The target was a lipocalin/cytosolic fatty-acid binding domain-containing protein from Archaea.

Target sequence: MSEITEGTWFAYQLTASRGGRSHNEPSIEKYTVAKIDGDSVTVKLEVNAVPKGELHTTKDCGSYIFSLEGLEKKGAENIKTQFGHVYANIYEFNGGGRSERVFLGKDNVVFRDVRTVMQEDGSLYTENRELCWTSMKL

Starting minibinder sequence: SNLSIEEKRKVLRLILAFYYAHSLKPKDSDDPKIVRELAEALRQQGYDLSEAEVNRKFRAVVRRIKRARENGESDKYFDDVLRV

A model of the two together, with the target as the first chain:
């Protein structure tokens, strides 16, 4: 049983697409849990090893990073990840031209986050975050 | 190589992600302990590569990062590092 503590980090490969055309410039987002104070969590974000500031989240977020507020559990399935097949609960939001799907595994680990925003021209902008490395023992 | 083009790209992206996630420096591609750790991590993700092959790919990733930085290039040249 693994627990998220101060110093725990998660690295995601971010890929983005617009109108079905993906960008071939992936980014590596590293989220580090820098401080836990009760239910309040401070998370440092780096993109390609460049610091981008801090996020202030809570323990009720998946990985202490991905807010589940407003998302409904829609099911669970085995998904193929870079860590093998994992059983993940699927949380979804869909509304206002936006959507998010979070794939939450055991120990509060988010293995994938998919966000879509409808652009003014009717095309879809999609960000796909896939967990690629972490300090947690999975 | 026994890997498909897609598999080779995925390995290079994992090495790049490892580099950034562990806040590594260019000289770390020559550190046998780090190369061994990377090889084991790749094996756990299904890529059974020798340490020599991992070291070679790690150096290639580092060389592309250094070249982009020396040229003042943005992240848009990152794809050259990921080519097989």
């Amino acid at each position: 049983m693994s627990e998220i503590t101060e110093g725990t980090w998660f690295a995601y490969q971010l890929t983005a697409s617009r109108g079905g055309r993906s960008h071939n410039e992936p980014s590596i987002e590293k989220y580090t849990v820098a401080k836990i104070d009760g239910d309040s969590v401070t998370v440092k974000l780096e993109v390609n090893a460049v610091p981008k500031g801090e996020l202030h989240t809570t323990k009720d977020c998946g990985s202490y990073i991905f807010s589940l507020e407003g998302l409904e559990k829609k099911g669970a399935e085995n998904i193929k990840t870079q860590f093998g097949h994992v059983y993940a609960n699927i949380y979804e939001f869909n509304g206002g031209g936006r959507s998010e799907r979070v794939f939450l595994g055991k120990d509060n680990v988010v293995f994938r986050d998919v966000r879509t925003v409808m652009q003014e021209d009717g095309s879809l902008y999609t960000e796909n975050r896939e967990l690629c490395w972490t300090s947690m023992k999975l | 190589s026994n890997l498909s083009i897609e598999e080779k790209r995925k390995v290079l992206r994992l090495i790049l992600a490892f580099y950034y996630a562990h806040s590594l420096k260019p000289k770390d591609s020559d550190d046998p302990k780090i190369v061994r750790e990377l090889a084991e991590a790749l094996r756990q993700q299904g890529y059974d590569l020798s340490e020599a092959e991992v070291n070679r790919k790690f150096r290639a990733v580092v060389r592309r990062i250094k070249r982009a930085r020396e040229n003042g290039e943005s992240d848009k040249y990152f794809d050259d590092v990921l080519r097989v």

All structures and changes in binding described here were computational predictions, and none was confirmed by measurement.

## Candidate 1: A41G

The A41G variant was predicted to be better able to bind the target than the starting design. In helix 3 of the binder, A41 had rested against the target's W133, whereas glycine only grazed that ring. The binder's L38 now packed against W133, and its Q45 ceased to. Removing the methyl group may have let the bulky indole settle against the larger hydrophobic surface of the leucine. This candidate became the template, meaning the best design so far, on which further substitutions were made.

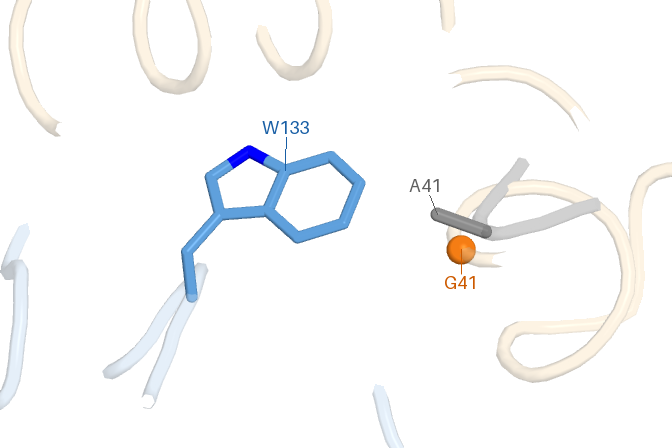
A41G beside the target's W133, with the old side chain in gray, the new residue in orange and the target in blue. Dashes in these pictures mark polar contacts in a single prediction; the text follows the consensus of the predictions, so the two can differ.

## Candidate 2: L14I

Carrying L14I, the design was probably a far weaker binder than the template. In helix 1, both leucine and isoleucine packed against the target's W133 and made a backbone hydrogen bond to it. Elsewhere, the binder's A21 and H22 gained contact with W133, and its F78 with the target's P26, but its Q45 lost a hydrogen bond to the backbone of the target's C132. The isomer may have shifted the interface enough to break that bond, at a cost the added packing did not repay. The template kept L14.

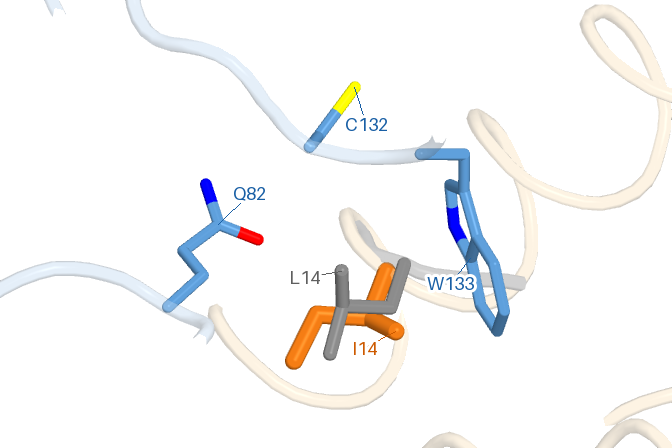
L14I with the target's Q82, C132 and W133.

## Candidate 3: F18L

Per the model, F18L probably lowered affinity for the target sharply. F18, one turn along helix 1 from L14, had lain against the target's W133. With leucine there, the binder could not be placed reliably on the target, so no new contacts could be read. A plausible inference is that the indole needed the broad aromatic surface of phenylalanine, which a smaller aliphatic side chain could not supply. F18 was retained.

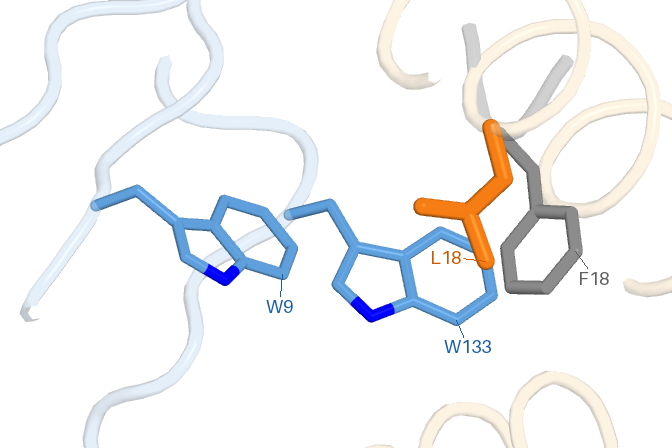
F18L with the target's W9 and W133.

## Candidate 4: D75S

D75S was expected to leave the strength of the complex essentially unchanged. This binder loop position only brushed the target's E25, whether it held aspartate or serine. Removing a negative charge near a glutamate can relieve repulsion, but so marginal a contact apparently offered little to gain. The substitution was not carried forward.

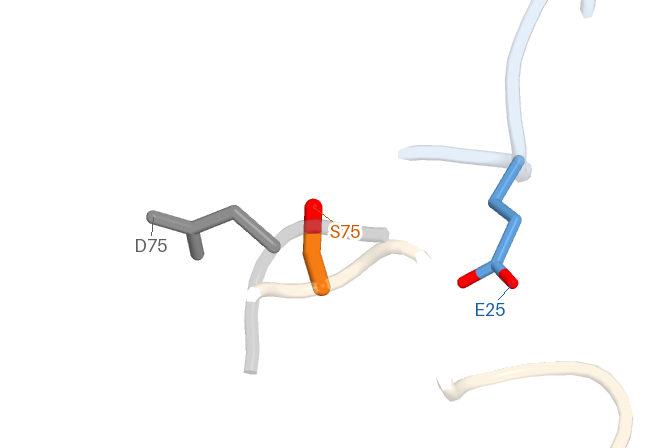
D75S near the target's E25.

## Candidate 5: Y77S

Against the target, Y77S made for a binder of about the same predicted strength. The tyrosine, in the same binder loop, had made only glancing contact with the target's E25, while serine packed against it. Neither that closer approach nor the loss of the ring seemed to matter, suggesting that the tyrosine contributed little to the interface. The template stayed as it was.

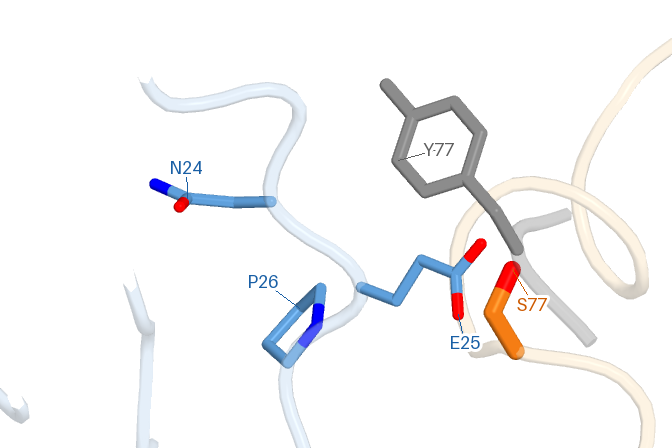
Y77S with the target's N24, E25 and P26.

## Candidate 6: L38I

For this binder, L38I was predicted to hinder binding. L38 in helix 3 had packed against the target's W133, but isoleucine scarcely reached it, and the binder's L14 also lost its packing against that ring. Isoleucine branches closer to the backbone than leucine and so puts less bulk at its far end. Shape, in addition to hydrophobicity, therefore appeared to count here, and L38 was kept.

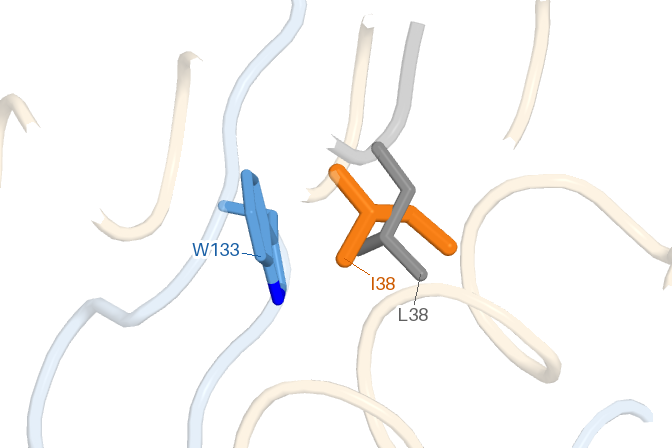
L38I beside the target's W133.

## Candidate 7: L38Y+K76Y

The L38Y+K76Y variant was predicted to be far less able to bind the target. In the template, the binder's L38 had leaned on the target's W133, and its loop residue K76 had made a backbone hydrogen bond to the target's E25. No dependable arrangement of the complex emerged for the variant. Tyrosine might have been too bulky at position 38, or the loop might have missed a positive charge near E25, but the loss could not be assigned to either substitution. Both were dropped.

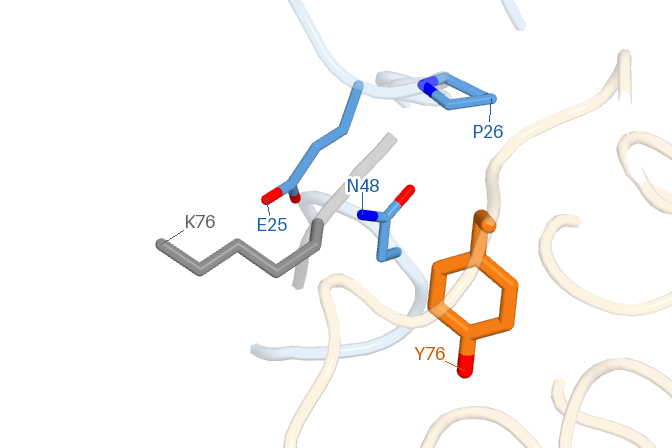
K76Y, with the variant laid onto the template's pose, near the target's E25, P26 and N48.

## Candidate 8: Q45K

Carrying Q45K, the design was probably a far stronger binder than the template. Q45 in helix 3 had packed against the target's Q82 and hydrogen-bonded to the backbone of the target's C132. Lysine kept that bond and lay against the target's W133. Its chemistry plausibly suited both jobs, since a run of methylene groups can cover an aromatic ring while the terminal ammonium group donates a hydrogen bond to a backbone carbonyl. The template now carried A41G+Q45K.

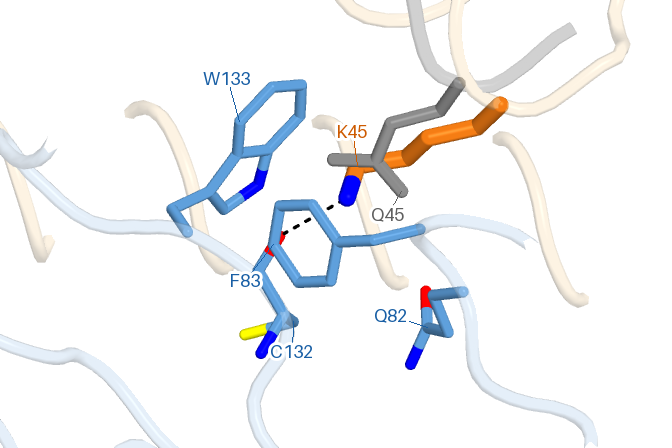
Q45K with the target's Q82, F83, C132 and W133.

## Candidate 9: L14V

Per the model, L14V probably did not alter affinity appreciably. Valine preserved the packing and the backbone hydrogen bond to the target's W133, and also touched the target's C132. The binder's A17 reached C132 as well, and its R13 gained a backbone hydrogen bond to the target's Q13, all without a net benefit. Because valine and isoleucine are both beta-branched, branching alone could not account for the L14I result. The smaller valine may simply have been easier to accommodate. The template kept L14.

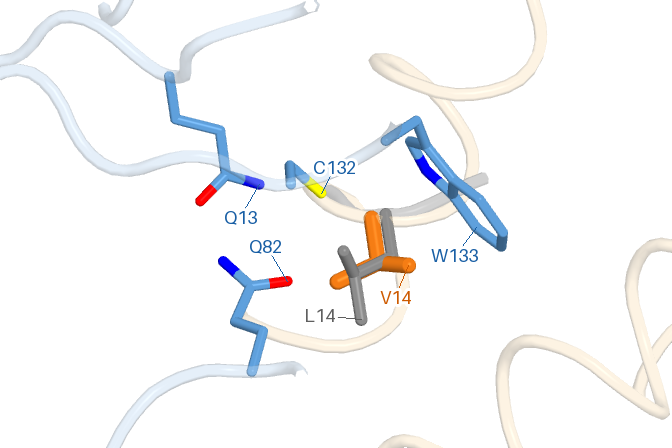
L14V with the target's Q13, Q82, C132 and W133.

## Candidate 10: R13M+Y77D

R13M+Y77D was expected to strengthen the complex. R13 in helix 1 of the binder had only skimmed the target's Q13, N24 and P26, whereas methionine packed against P26. Binder position 77 had no persistent target contact before or after. Nearby in the loop, however, the binder's S74 gained a hydrogen bond to the target's E25, and its K76 gained packing against the target's P26 and a hydrogen bond to the target's N48.

A flexible, nonpolar methionine is a reasonable partner for a proline ring, and aspartate may have helped indirectly by rearranging the loop. Neither substitution was tried alone, so the credit belonged to the pair. Both entered the template.

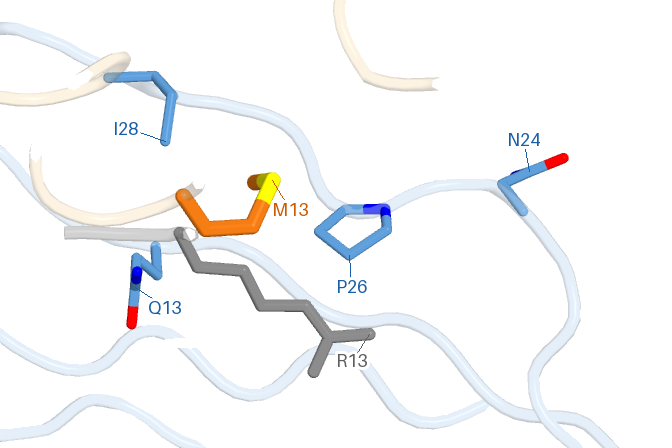
R13M with the target's Q13, N24, P26 and I28.

## Candidate 11: K45Y

Against the target, K45Y made for a far worse binder in the prediction. In this template, K45 packed against the target's Q82 and W133 and hydrogen-bonded to the target's backbone at C132. Tyrosine kept the bond and the W133 contact but exchanged Q82 for the target's F83. The binder's K10 picked up contact with Q82, while its K76 lost the hydrogen bond to the target's N48. The C132 bond was evidently not sufficient, and the missing charge or the rigid ring may have been responsible. K45 stayed.

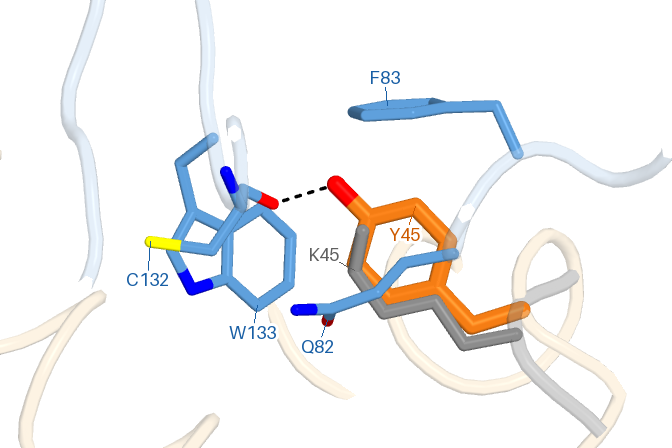
K45Y with the target's Q82, F83, C132 and W133.

## Candidate 12: K45L+K76S

For this binder, K45L+K76S was computed to hinder binding. Leucine packed against the target's F83 and W133, but its side chain had no donor for the hydrogen bond to the target's C132. In the binder loop, K76 had lain along the target's E25 and P26 and hydrogen-bonded to both the P26 backbone and the target's N48. The short serine made only faint contact with E25 and P26. The binder's Y20 also lost touch with the target's A49. With polar contacts gone at two sites, either substitution could have contributed, and neither was kept.

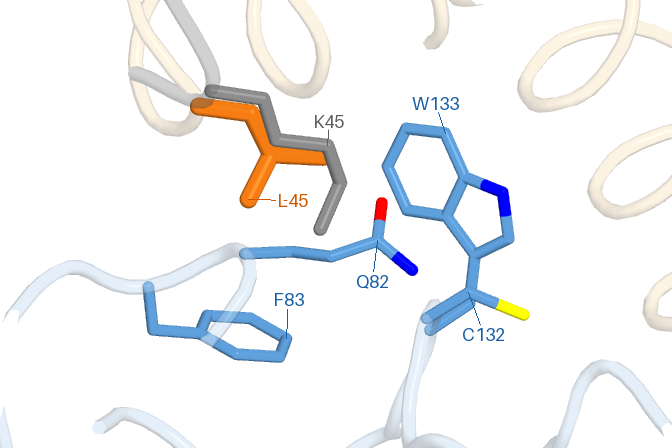
K45L, from K45L+K76S, with the target's Q82, F83, C132 and W133.

## Candidate 13: K45Q

The K45Q variant was predicted to be less able to bind the target. Restoring glutamine preserved the contact with the target's Q82 and the hydrogen bond to the target's backbone at C132, but gave up packing against the target's W133. This agreed in direction with candidate 8 and suggested that lysine's advantage lay in its reach along the indole, its charge, or both. The template kept K45.

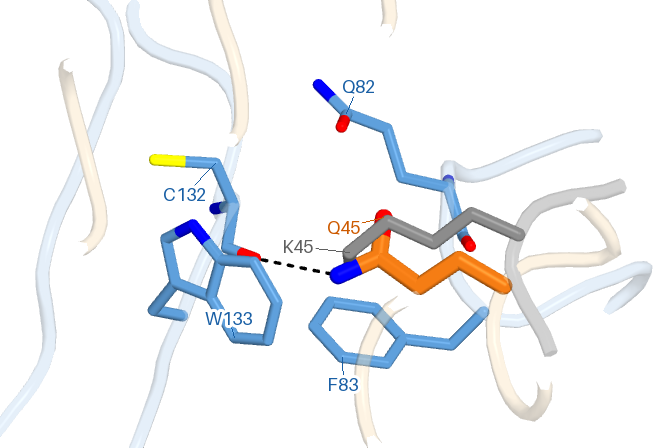
K45Q with the target's Q82, F83, C132 and W133.

## Candidate 14: K45L

Carrying K45L alone, the design was probably a weaker binder than the template. Leucine again met the target's F83 and W133 without bonding to C132. Farther away, the binder's Y20, S74 and K76 lost interactions with the target's A49, E25 and P26, respectively. K45L was thus unfavorable even without K76S, and the scattered losses hinted that K45 helped to seat the whole binder. The template was unchanged.

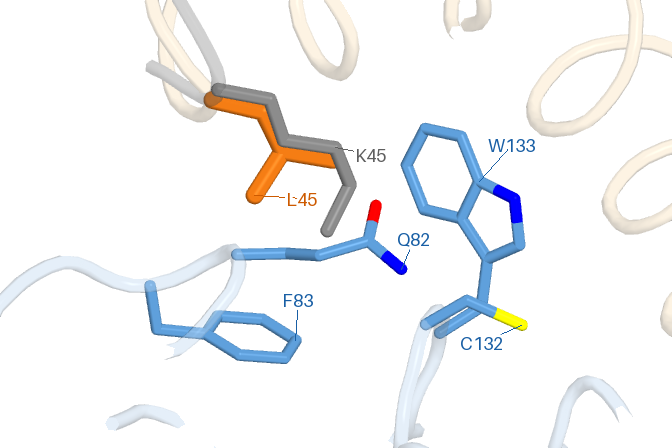
K45L with the target's Q82, F83, C132 and W133.

## Candidate 15: K45F+S74K

Per the model, K45F+S74K probably lowered affinity. Phenylalanine nestled among the target's Q82, F83 and W133 but lacked the hydrogen bond to C132. In the binder loop, S74 had hydrogen-bonded to the target's E25, whereas lysine found no lasting partner despite its complementary charge. The binder's K76 also lost its packing against the target's P26 and its bond to the target's N48. The missing hydrogen bonds offered a likely explanation, although the two substitutions could not be separated. Neither was carried forward.

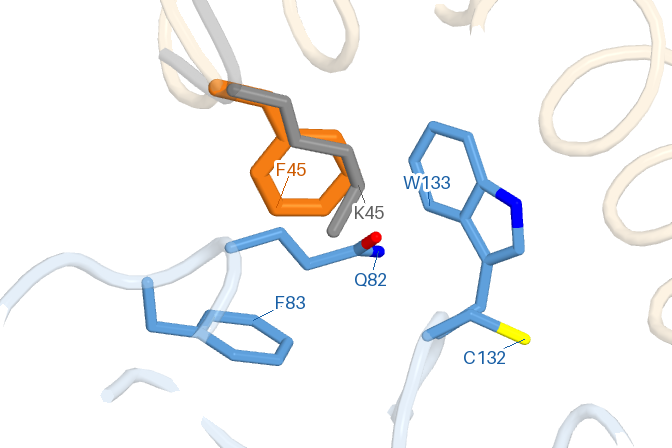
K45F with the target's Q82, F83, C132 and W133.

## Candidate 16: V35I+F58L

V35I+F58L was expected to leave the complex about as strong as before. Binder positions 35, in helix 3, and 58, in helix 4, made no consistent contact with the target in either design. Exchanging one hydrophobic side chain for another away from the interface appeared to be tolerated, and the template was retained.

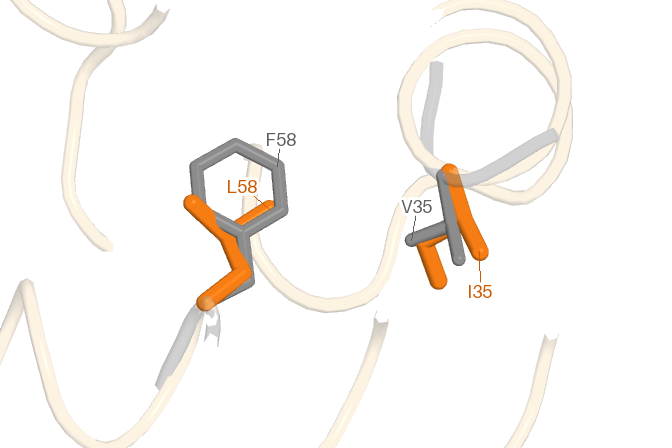
V35I+F58L, with no target residue close enough to be drawn.

## The best design and what the predictions favored

The best design overall was candidate 10, which carried R13M+A41G+Q45K+Y77D. It was predicted to bind far better than the starting design, and its interface was modelled with confidence.

Final sequence: SNLSIEEKRKVLMLILAFYYAHSLKPKDSDDPKIVRELAEGLRQKGYDLSEAEVNRKFRAVVRRIKRARENGESDKDFDDVLRV

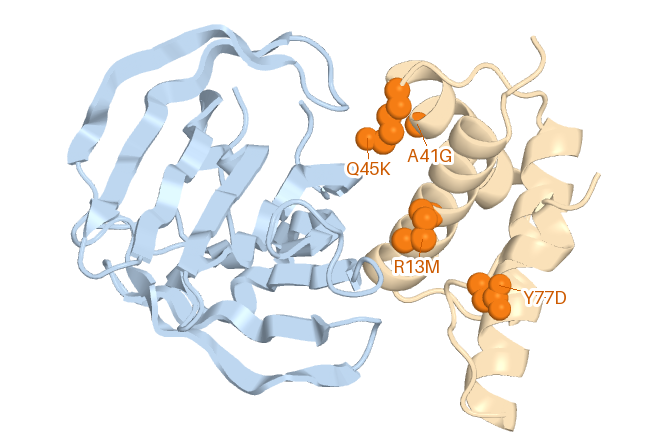
The whole final complex, with the target in pale blue, the binder in pale orange and the side chains that differ from the start as orange spheres.

The predictions favored a binder that fitted closely around the target's W133. On the binder, this meant phenylalanine at 18, leucine at 38, leucine or valine at 14, and glycine rather than alanine at 41. At binder position 45 they favored lysine, whose long, flexible side chain lay against the target's Q82 and W133 while hydrogen-bonding to the target's backbone at C132.

At a second patch, the favored design placed a nonpolar M13 against the target's P26, with D77 in its loop and the hydrogen-bond donors S74 and K76 engaging the target's E25, P26 and N48. The evidence for these preferences came from paired substitutions. The binder's A17, Y20, A21, H22 and S23 completed the interface across the target's W9, I28, K30, N48 and A49, but were never varied.

The predictions disfavored isoleucine at binder positions 14 and 38, leucine at 18, and every replacement tried for K45, as well as the pairs that removed S74 or K76. Changes at the fringe or away from the target, such as D75S, Y77S and V35I+F58L, made little difference. Extra contacts alone were no guarantee of stronger predicted binding, and the favored side chains were those that suited the shape of the target's W133 while leaving the hydrogen bonds at both patches intact.